The target is an immunity protein 35 domain-containing protein from Chryseobacterium, and the sequence here may be one domain of it. The site is made mostly of loops, with a short stretch of strand and the start of a helix, and it mixes hydrophobic side chains with aspartates.

Target sequence: MLNNEKMDKIAERYVKKISENINVELIIPNDVIIDKSYGRIYFYGAKDYKKHRLAGNGPFLVRNDTGIVIPFGTAMDVDYYIKGYEDGTWKPASYGVWDPN

Starting nanobody (VHH): QVQLVESGGGLVQAGASLRLSCAASGSYDKSRSYSYGWYRQAPGKQRELVAAIWERHGMINYADSVKGRFTISRDRAKNMVYLQMNSLKPEDTAVYYCNFRQFFRTGTTSSWGQGTQVTVSS

Folding the sequences together gives this model.
Amino acid sequence: MLNNEKMDKIAERYVKKISENINVELIIPNDVIIDKSYGRIYFYGAKDYKKHRLAGNGPFLVRNDTGIVIPFGTAMDVDYYIKGYEDGTWKPASYGVWDPN
Amino acid sequence: QVQLVESGGGLVQAGASLRLSCAASGSYDKSRSYSYGWYRQAPGKQRELVAAIWERHGMINYADSVKGRFTISRDRAKNMVYLQMNSLKPEDTAVYYCNFRQFFRTGTTSSWGQGTQVTVSS
Repeated sequence: MLNNEKMDKIAERYVKKISENINVELIIPNDVIIDKSYGRIYFYGAKDYKKHRLAGNGPFLVRNDTGIVIPFGTAMDVDYYIKGYEDGTWKPASYGVWDPN
Repeated sequence: QVQLVESGGGLVQAGASLRLSCAASGSYDKSRSYSYGWYRQAPGKQRELVAAIWERHGMINYADSVKGRFTISRDRAKNMVYLQMNSLKPEDTAVYYCNFRQFFRTGTTSSWGQGTQVTVSS
């Protein structure tokens, strides 16, 4: 089981990958991280939010068993994705899932 | 407890503008992180994000479909949240809901307004 520090580092690597693709500096605020028994859920946005109006920067889960990153969608309420993930009524698209290994 | 009351909806032609307003009142734990947001729901569809603004961080998130056309803003003195909607399209037709979200270690809680109808005709 990955500890919080290891999951946070995976989350930083994931967001850095996005940052490089869109050429915008991004941050993960630490006071909106949601802890679950199966991992941690993170939000992110532009560091300079006055210069950059992001779209599609949805929350994502880092699994504590595998370190796999599961992006939630941006079209719905975060609680829709959390509840759907937990009860199996929502699943991520396979192409969006990221294996940091 | 936070109460939210939306206004400013109506029927307009494609290409027009509308400004939605949300009056927030009540109390909440100000030591927590929170966001205000606008969501919308068309008949037979799930409620979807339009825009959100995080109070403490100032970060803003827009749905891809409204980027460049809609602007969320916050008036802290009047405790208001606004959605400026420009270049409206028929696909923007929906009930628009104001949202307040408070973040906790293990989850979030939300308060929702009752919604305001926006109808965009061609």

Residues are numbered sequentially along each chain, without an antibody numbering scheme. Every structure and binding outcome here is predicted, and none is measured.

At the outset, the binder's CDR2 covers target Ile27, Pro29 and Phe43 and forms a salt bridge to Asp31. CDR3 runs alongside target Asp35 and Lys36 and reaches Asp77 and Asp79, while the framework lies against the target's Arg53–Gly56 and Thr74–Asp77 segments. Each candidate is built on, and compared with, the baseline, the leading design at that point. Replacements are always in the binder.

## Candidate 1: two CDR2 aromatics

Trp54Phe + His57Thr is far more likely to bind than the start, by the model. Trp54 rested on target Phe43, and the smaller Phe54 touches Val32 as well. Thr57 gives up the histidine's hydrogen bond to target Asp31, but keeps Pro29 and adds Ile27. Asp31 gains hydrogen bonds from binder Ser33 instead. The smaller side chains probably let the loop settle into this hydrophobic patch, though their shares cannot be separated. Both enter the baseline.

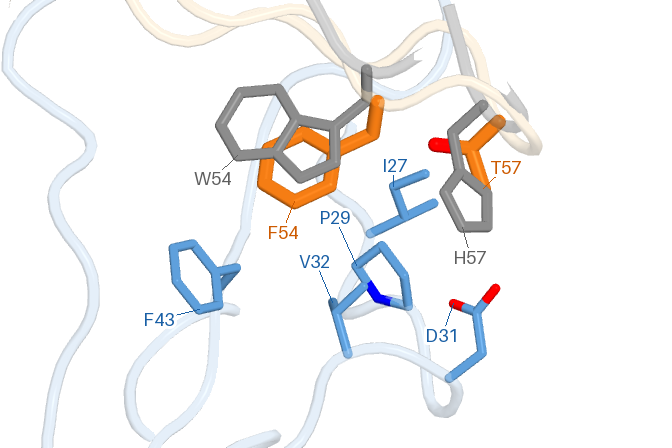
Trp54Phe + His57Thr near target Ile27, Pro29, Asp31, Val32 and Phe43, with old side chains gray, new ones orange and target residues blue. These views use one predicted model apiece and draw its polar contacts as dashes; a bond that most other predictions lack is treated as absent in the text.

## Candidate 2: positions 54 and 59

Phe54Ser + Met59Phe ranks far worse, and the model cannot place it reliably. In CDR2, serine removes the ring that met target Val32 and Phe43. Phenylalanine puts a rigid ring where methionine threaded among target Ile27, Pro29 and Phe43–Gly45. Either a cavity or crowding could be responsible.

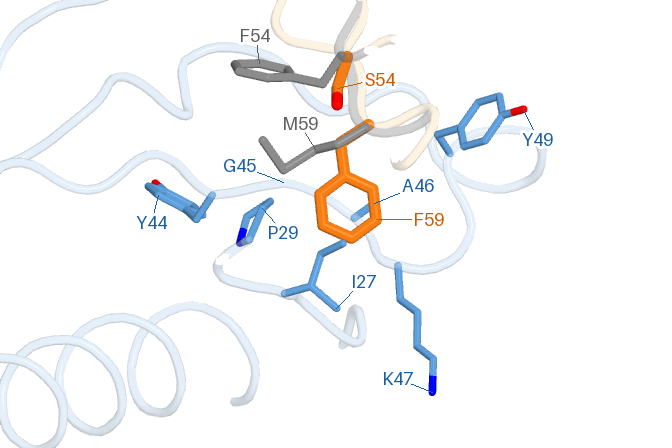
Phe54Ser + Met59Phe laid onto the baseline pose, near target Ile27, Pro29, Tyr44 and Gly45.

## Candidate 3: along CDR2

With Arg56Tyr + Thr57Phe + Met59Ile, the ranking is much worse. Tyr56 only grazes target Asp31, where arginine made a salt bridge. Phe57 keeps target Pro29 but loses Ile27, and Ile59 retains the methionine's partners except Phe43. Hydrogen bonds from binder Ser33 to the Asp31 backbone and from binder Ile60 to target Asn57 also go. The weakened hold on Asp31 is a plausible cause, and a new contact between binder Gln46 and target Tyr80 does not compensate.

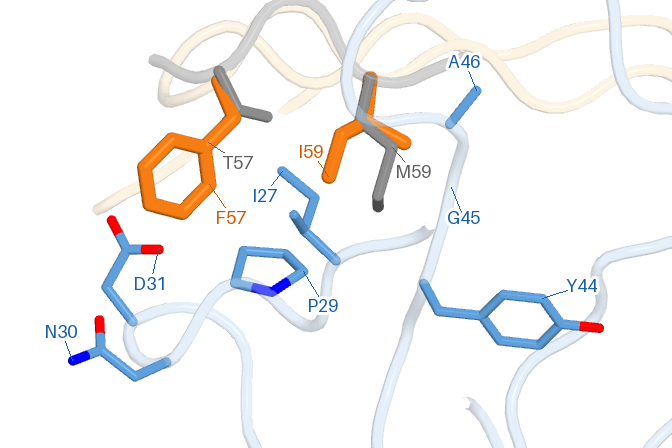
Thr57Phe and Met59Ile beside target Ile27, Pro29, Asp31, Tyr44 and Gly45.

## Candidate 4: positions 33 and 54

Ser33Ala + Phe54Trp is much less likely to bind, by the model. Ala33 in CDR1 still touches target Asp31 but makes no hydrogen bond to it, and the restored tryptophan keeps target Phe43 while losing Val32. Since Thr57 remains, it evidently cannot sustain the earlier gain in this setting.

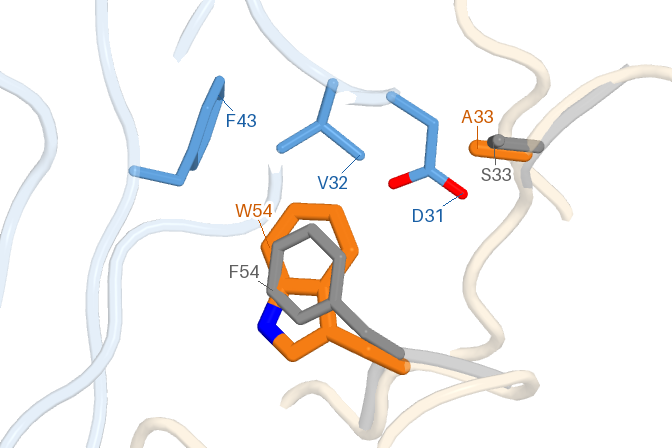
Ser33Ala + Phe54Trp with target Asp31, Val32 and Phe43.

## Candidate 5: the CDR3 phenylalanines

Phe103His + Phe104Leu also ranks far worse. His103 meets the same target residues as the phenylalanine, Val32 and Phe43, while position 104 stays peripheral, brushing target Ile33 and now Ile34. The contacts do not explain the drop, although a smaller, more polar ring may suit that hydrophobic pair poorly.

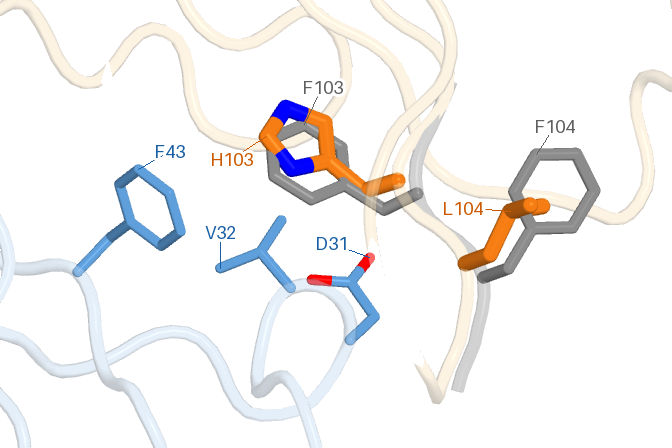
Phe103His + Phe104Leu, shown with target Asp31, Val32 and Phe43.

## Candidate 6: positions 101 and 106

For Arg101Ser + Thr106Ile, the ranking is far worse and no dependable complex emerges. Arg101 in CDR3 formed salt bridges with target Asp77 and Asp79, which a short, neutral serine cannot do. Thr106 bonded to target Lys36 through the backbone, which isoleucine could in principle preserve. The lost charge is therefore the likelier cause.

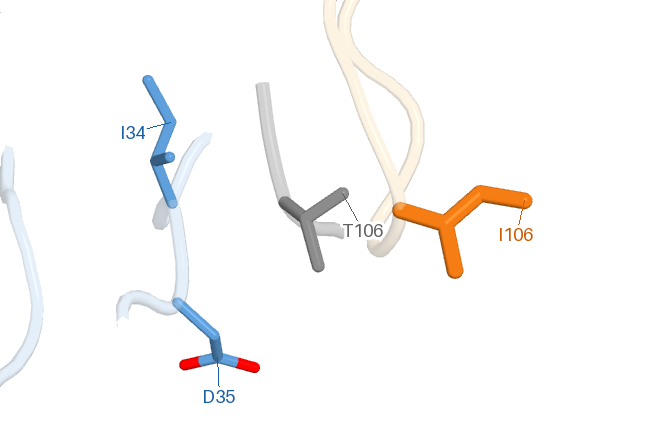
Thr106Ile laid onto the baseline pose, beside target Ile34 and Asp35.

## Candidate 7: positions 60 and 103

The model finds Ile60Pro + Phe103Tyr far less likely to bind. Pro60 still touches target Tyr49, but the backbone hydrogen bond to target Asn57 disappears. Nearby, binder Thr57 loses target Ile27 and Pro29, and Met59 loses Phe43. Tyr103 keeps target Val32 and Phe43, so suspicion falls on proline, which lacks an amide hydrogen and may distort CDR2.

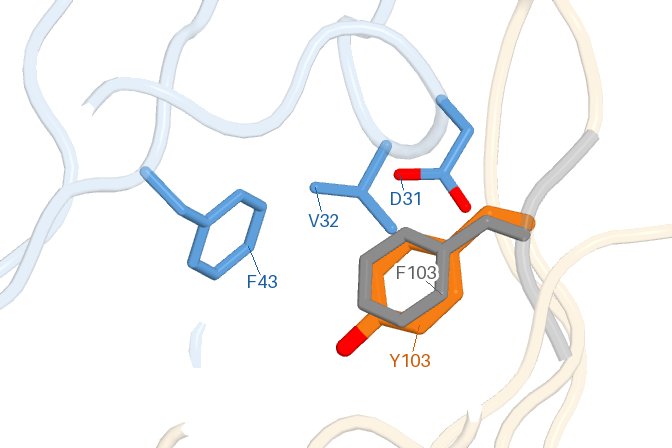
Phe103Tyr against target Asp31, Val32 and Phe43.

## Candidate 8: the CDR3 backbone

Arg105Gly + Thr106His ranks much worse, with its position on the target left uncertain. The original residues made backbone hydrogen bonds to target Asp35 and Lys36, and Arg105 also lay against Asp35. Glycine may loosen this segment, or histidine may fit badly beside the target strand.

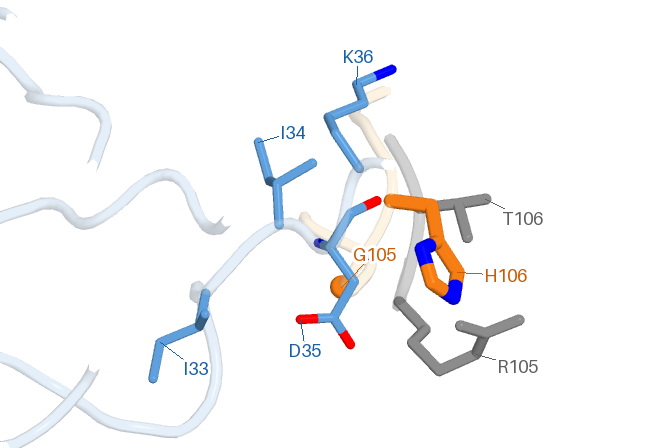
Arg105Gly + Thr106His laid onto the baseline pose, along target Ile33 to Lys36.

## Candidate 9: positions 61 and 103

Asn61Asp + Phe103Tyr ranks worse. Asp61 in CDR2 still touches target Asn57, and Tyr103 keeps Val32 and Phe43. Binder Arg105 gains a salt bridge to target Asp35, but Ile60 loses its backbone bond to Asn57. That local loss may matter, though the replacements' own contacts offer no explanation.

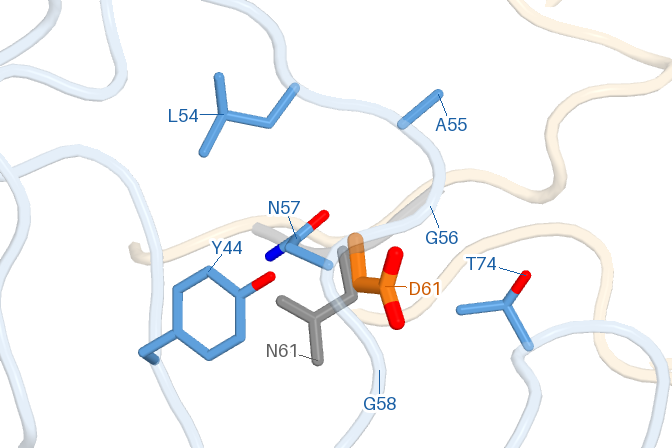
Asn61Asp near target Tyr44, Leu54 to Gly58, and Thr74.

## Candidate 10: CDR1 and CDR2

Ser33Tyr + Phe54Val is far less likely to bind, by the model, which settles on no clear arrangement. Tyrosine probably overfills the space where serine bonded to target Asp31. Valine, though hydrophobic, may be too short to span target Val32 and Phe43.

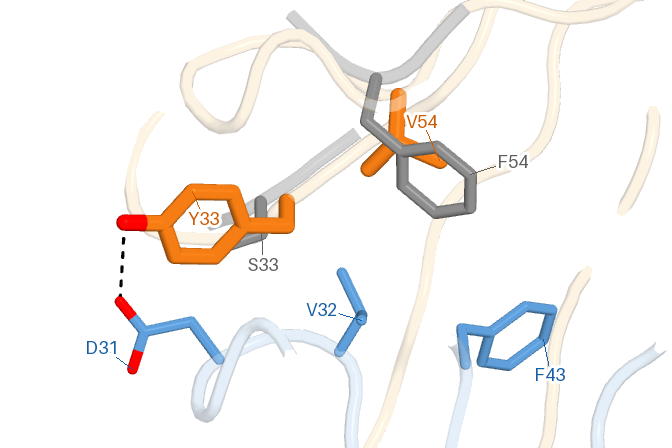
Ser33Tyr + Phe54Val laid onto the baseline pose, with target Asp31, Val32 and Phe43.

## Candidate 11: positions 33, 34 and 59

Ser33Gly + Tyr34His + Met59Ile ranks better. Gly33 trades the serine's side-chain bonds for a direct backbone-to-backbone hydrogen bond with target Asp31. His34 skims target Val32, where tyrosine had no steady contact, and binder Arg56 gains a hydrogen bond to target Asn30. Ile59 loses target Phe43 but holds Ile27, Pro29, Tyr44 and Gly45.

Glycine may let CDR1 approach more closely, but no replacement is isolated. Ile59 is at least tolerated here, which points toward the other changes in candidate 3. All three are carried forward.

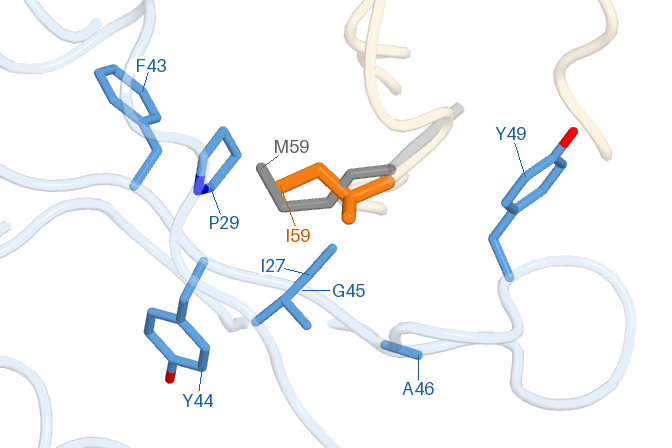
Met59Ile among target Ile27, Pro29, Phe43, Tyr44 and Gly45.

## Candidate 12: positions 33 and 54

Gly33Leu + Phe54Tyr ranks far worse than this new baseline and yields no trustworthy placement. Leucine adds bulk where the binder backbone meets target Asp31, and tyrosine brings a hydroxyl to the ring lying on target Val32 and Phe43. Either could obstruct a close fit.

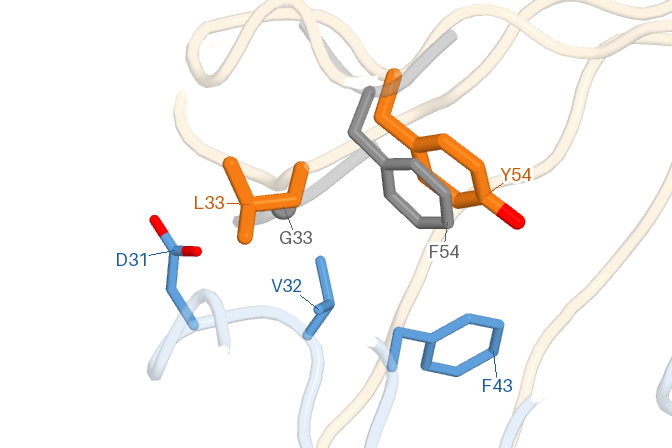
Gly33Leu + Phe54Tyr laid onto the baseline pose, near target Asp31, Val32 and Phe43.

## Candidate 13: charge and ring in CDR3

Arg101Lys + Phe103Tyr leaves the ranking about the same. Lysine preserves the salt bridges to target Asp77 and Asp79 and the contact with Val78. Tyr103 touches target Val32, Ile34 and Phe43, as phenylalanine does in this baseline. A long cation and a six-membered aromatic ring seem sufficient, but the baseline is retained.

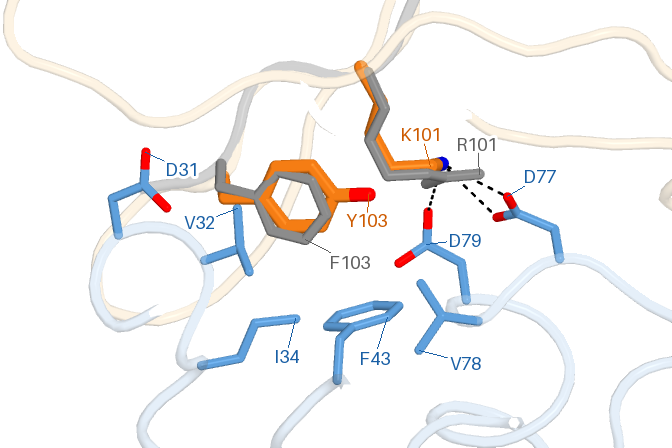
Arg101Lys + Phe103Tyr with target Val32, Ile34, Phe43 and Asp77 to Asp79.

## Candidate 14: positions 101, 103 and 104

Arg101Lys + Phe103Tyr + Phe104Leu is about as likely to bind as the baseline, by the model. Lys101 and Tyr103 again keep their partners, and Leu104 brushes target Ile33 as phenylalanine did. Binder Thr108 loses its contact with target Ile34 at no evident cost. Only Leu104 distinguishes this from candidate 13, so it looks neutral, making His103 the stronger suspect in candidate 5.

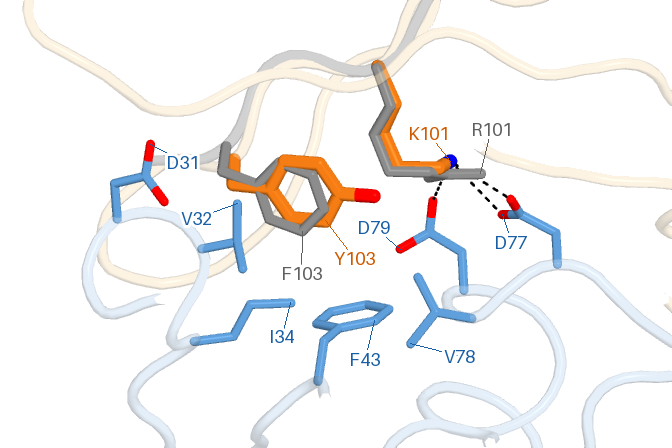
Arg101Lys and Phe103Tyr beside target Val32, Ile34, Phe43, Asp77 and Asp79.

## Candidate 15: positions 33, 57 and 59

Gly33Ser + Thr57Ser + Ile59Met ranks worse. Ser33 recovers its side-chain bonds to target Asp31 and Met59 regains Phe43, but both Ser57 and Met59 lose target Ile27. Binder Arg56 loses its bond to target Asn30 and its close packing with Asp31, and Tyr62 loses a backbone bond to target Leu54. The β-branched threonine and isoleucine may cover Ile27 better, though the change at 33 could contribute too.

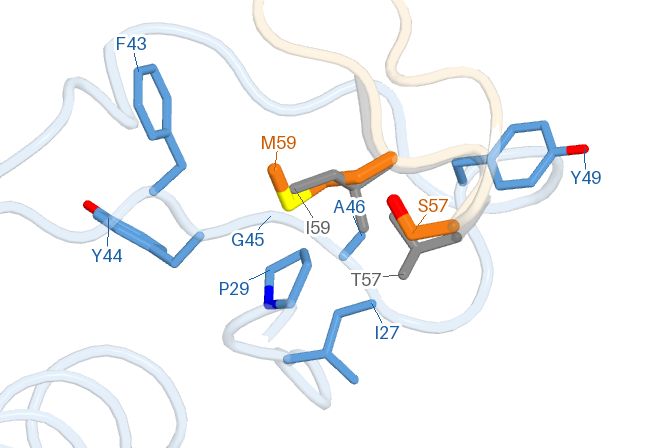
Thr57Ser and Ile59Met near target Ile27, Pro29, Phe43, Tyr44 and Gly45.

## Candidate 16: positions 103 and 104

With Phe103Tyr + Phe104Leu, the ranking is essentially unchanged, and the baseline stays. Tyr103 keeps target Val32, Ile34 and Phe43, and Leu104 remains at the fringe by Ile33. Comparison with candidate 14 suggests that arginine and lysine are interchangeable at 101. Tyrosine's tolerance here also shifts suspicion toward Pro60 and Asp61 in candidates 7 and 9, albeit on a different baseline.

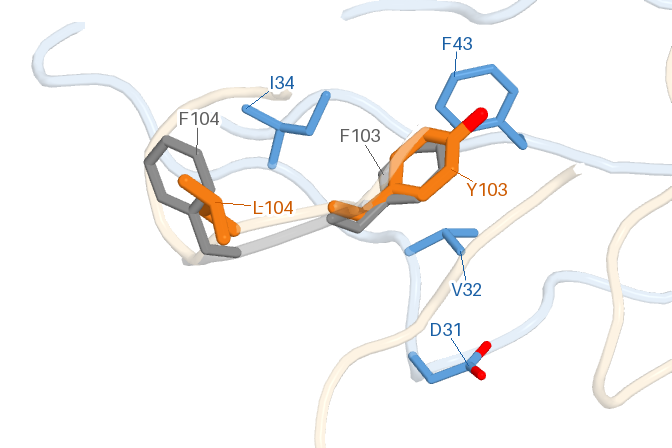
Phe103Tyr + Phe104Leu, shown with target Asp31, Val32, Ile34 and Phe43.

## Candidate 17: positions 61 and 107

Asn61Glu + Gly107Ser is more likely to bind, by the model. Asn61 lay against target Asn57, whereas the longer glutamate reaches Phe43. Ser107 in CDR3 makes only glancing contact with target Ile34, as glycine did. Binder Leu49 regains contact with target Thr74, while Tyr62 loses its backbone bond to Leu54. Since aspartate at 61 accompanied a decline, reach may matter more than charge, although serine could also help by stiffening CDR3. Both join the baseline.

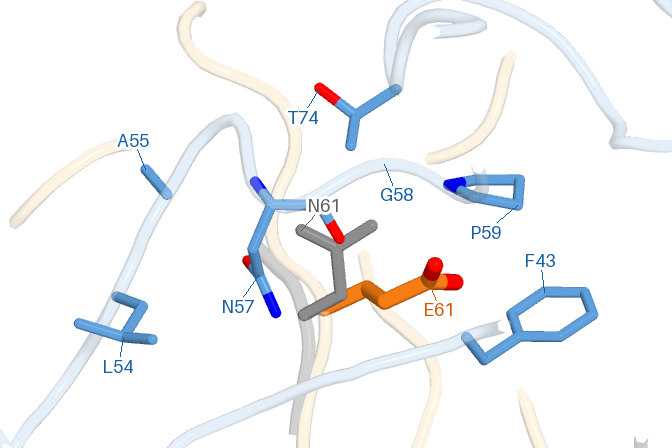
Asn61Glu with target Phe43, Leu54, Ala55, Asn57 and Thr74.

## Candidate 18: positions 33 and 107

Gly33His + Ser107Phe ranks far worse, and the model finds no convincing way to seat it. Histidine probably crowds the backbone approach to target Asp31, in keeping with the tyrosine and leucine candidates. Phenylalanine may also be too large beside target Ile34.

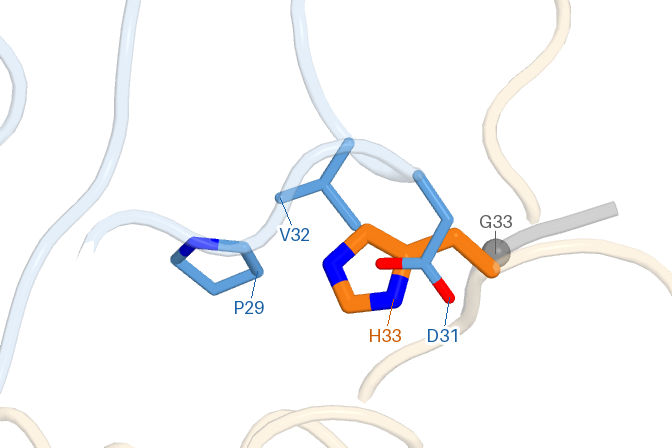
Gly33His laid onto the baseline pose, near target Pro29, Asp31 and Val32.

## The final design

Candidate 17 is the best overall. It carries Ser33Gly + Tyr34His + Trp54Phe + His57Thr + Met59Ile + Asn61Glu + Gly107Ser, ranks far better than the start, and has a confidently predicted interface.

Final sequence: QVQLVESGGGLVQAGASLRLSCAASGSYDKSRGHSYGWYRQAPGKQRELVAAIFERTGIIEYADSVKGRFTISRDRAKNMVYLQMNSLKPEDTAVYYCNFRQFFRTSTTSSWGQGTQVTVSS

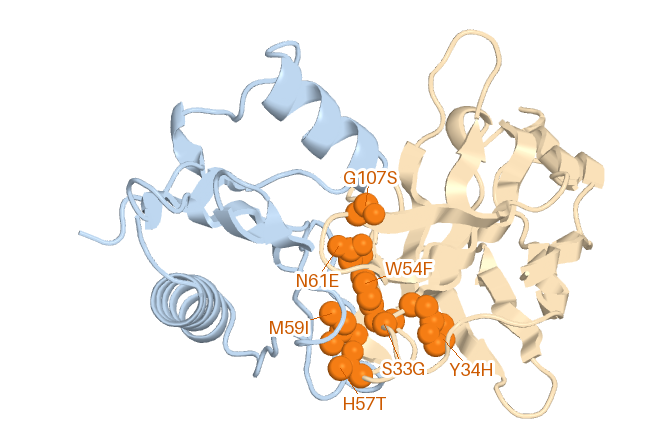
The whole final complex, with the target pale blue, the binder pale orange and side chains that differ from the start as orange spheres.

## What this target wants

The predictions favor close hydrophobic coverage with charged anchors on either side. Binder Phe54 and either phenylalanine or tyrosine at 103 cover target Val32 and Phe43, while the compact, branched Thr57 and Ile59 cover Ile27 and Pro29. Target Asp31 is best met by Arg56 and a very small residue at 33 that can hydrogen bond, with glycine in the top design. Target Asp77 and Asp79 call for arginine or lysine at 101. Glutamate at 61, together with Ser107, is also favored, and position 104 accepts phenylalanine or leucine.

The backbone bonds from binder positions 60, 105 and 106 to target Asn57, Asp35 and Lys36 appear worth preserving. So do framework contacts such as those of binder Tyr39, Leu49 and Tyr62, although no candidate replaces these residues. The predictions disfavor bulk at 33, departures from phenylalanine at 54, proline at 60, histidine at 103 and loss of positive charge at 56 or 101. Each of those was tried alongside other replacements, so the individual warnings remain inferences.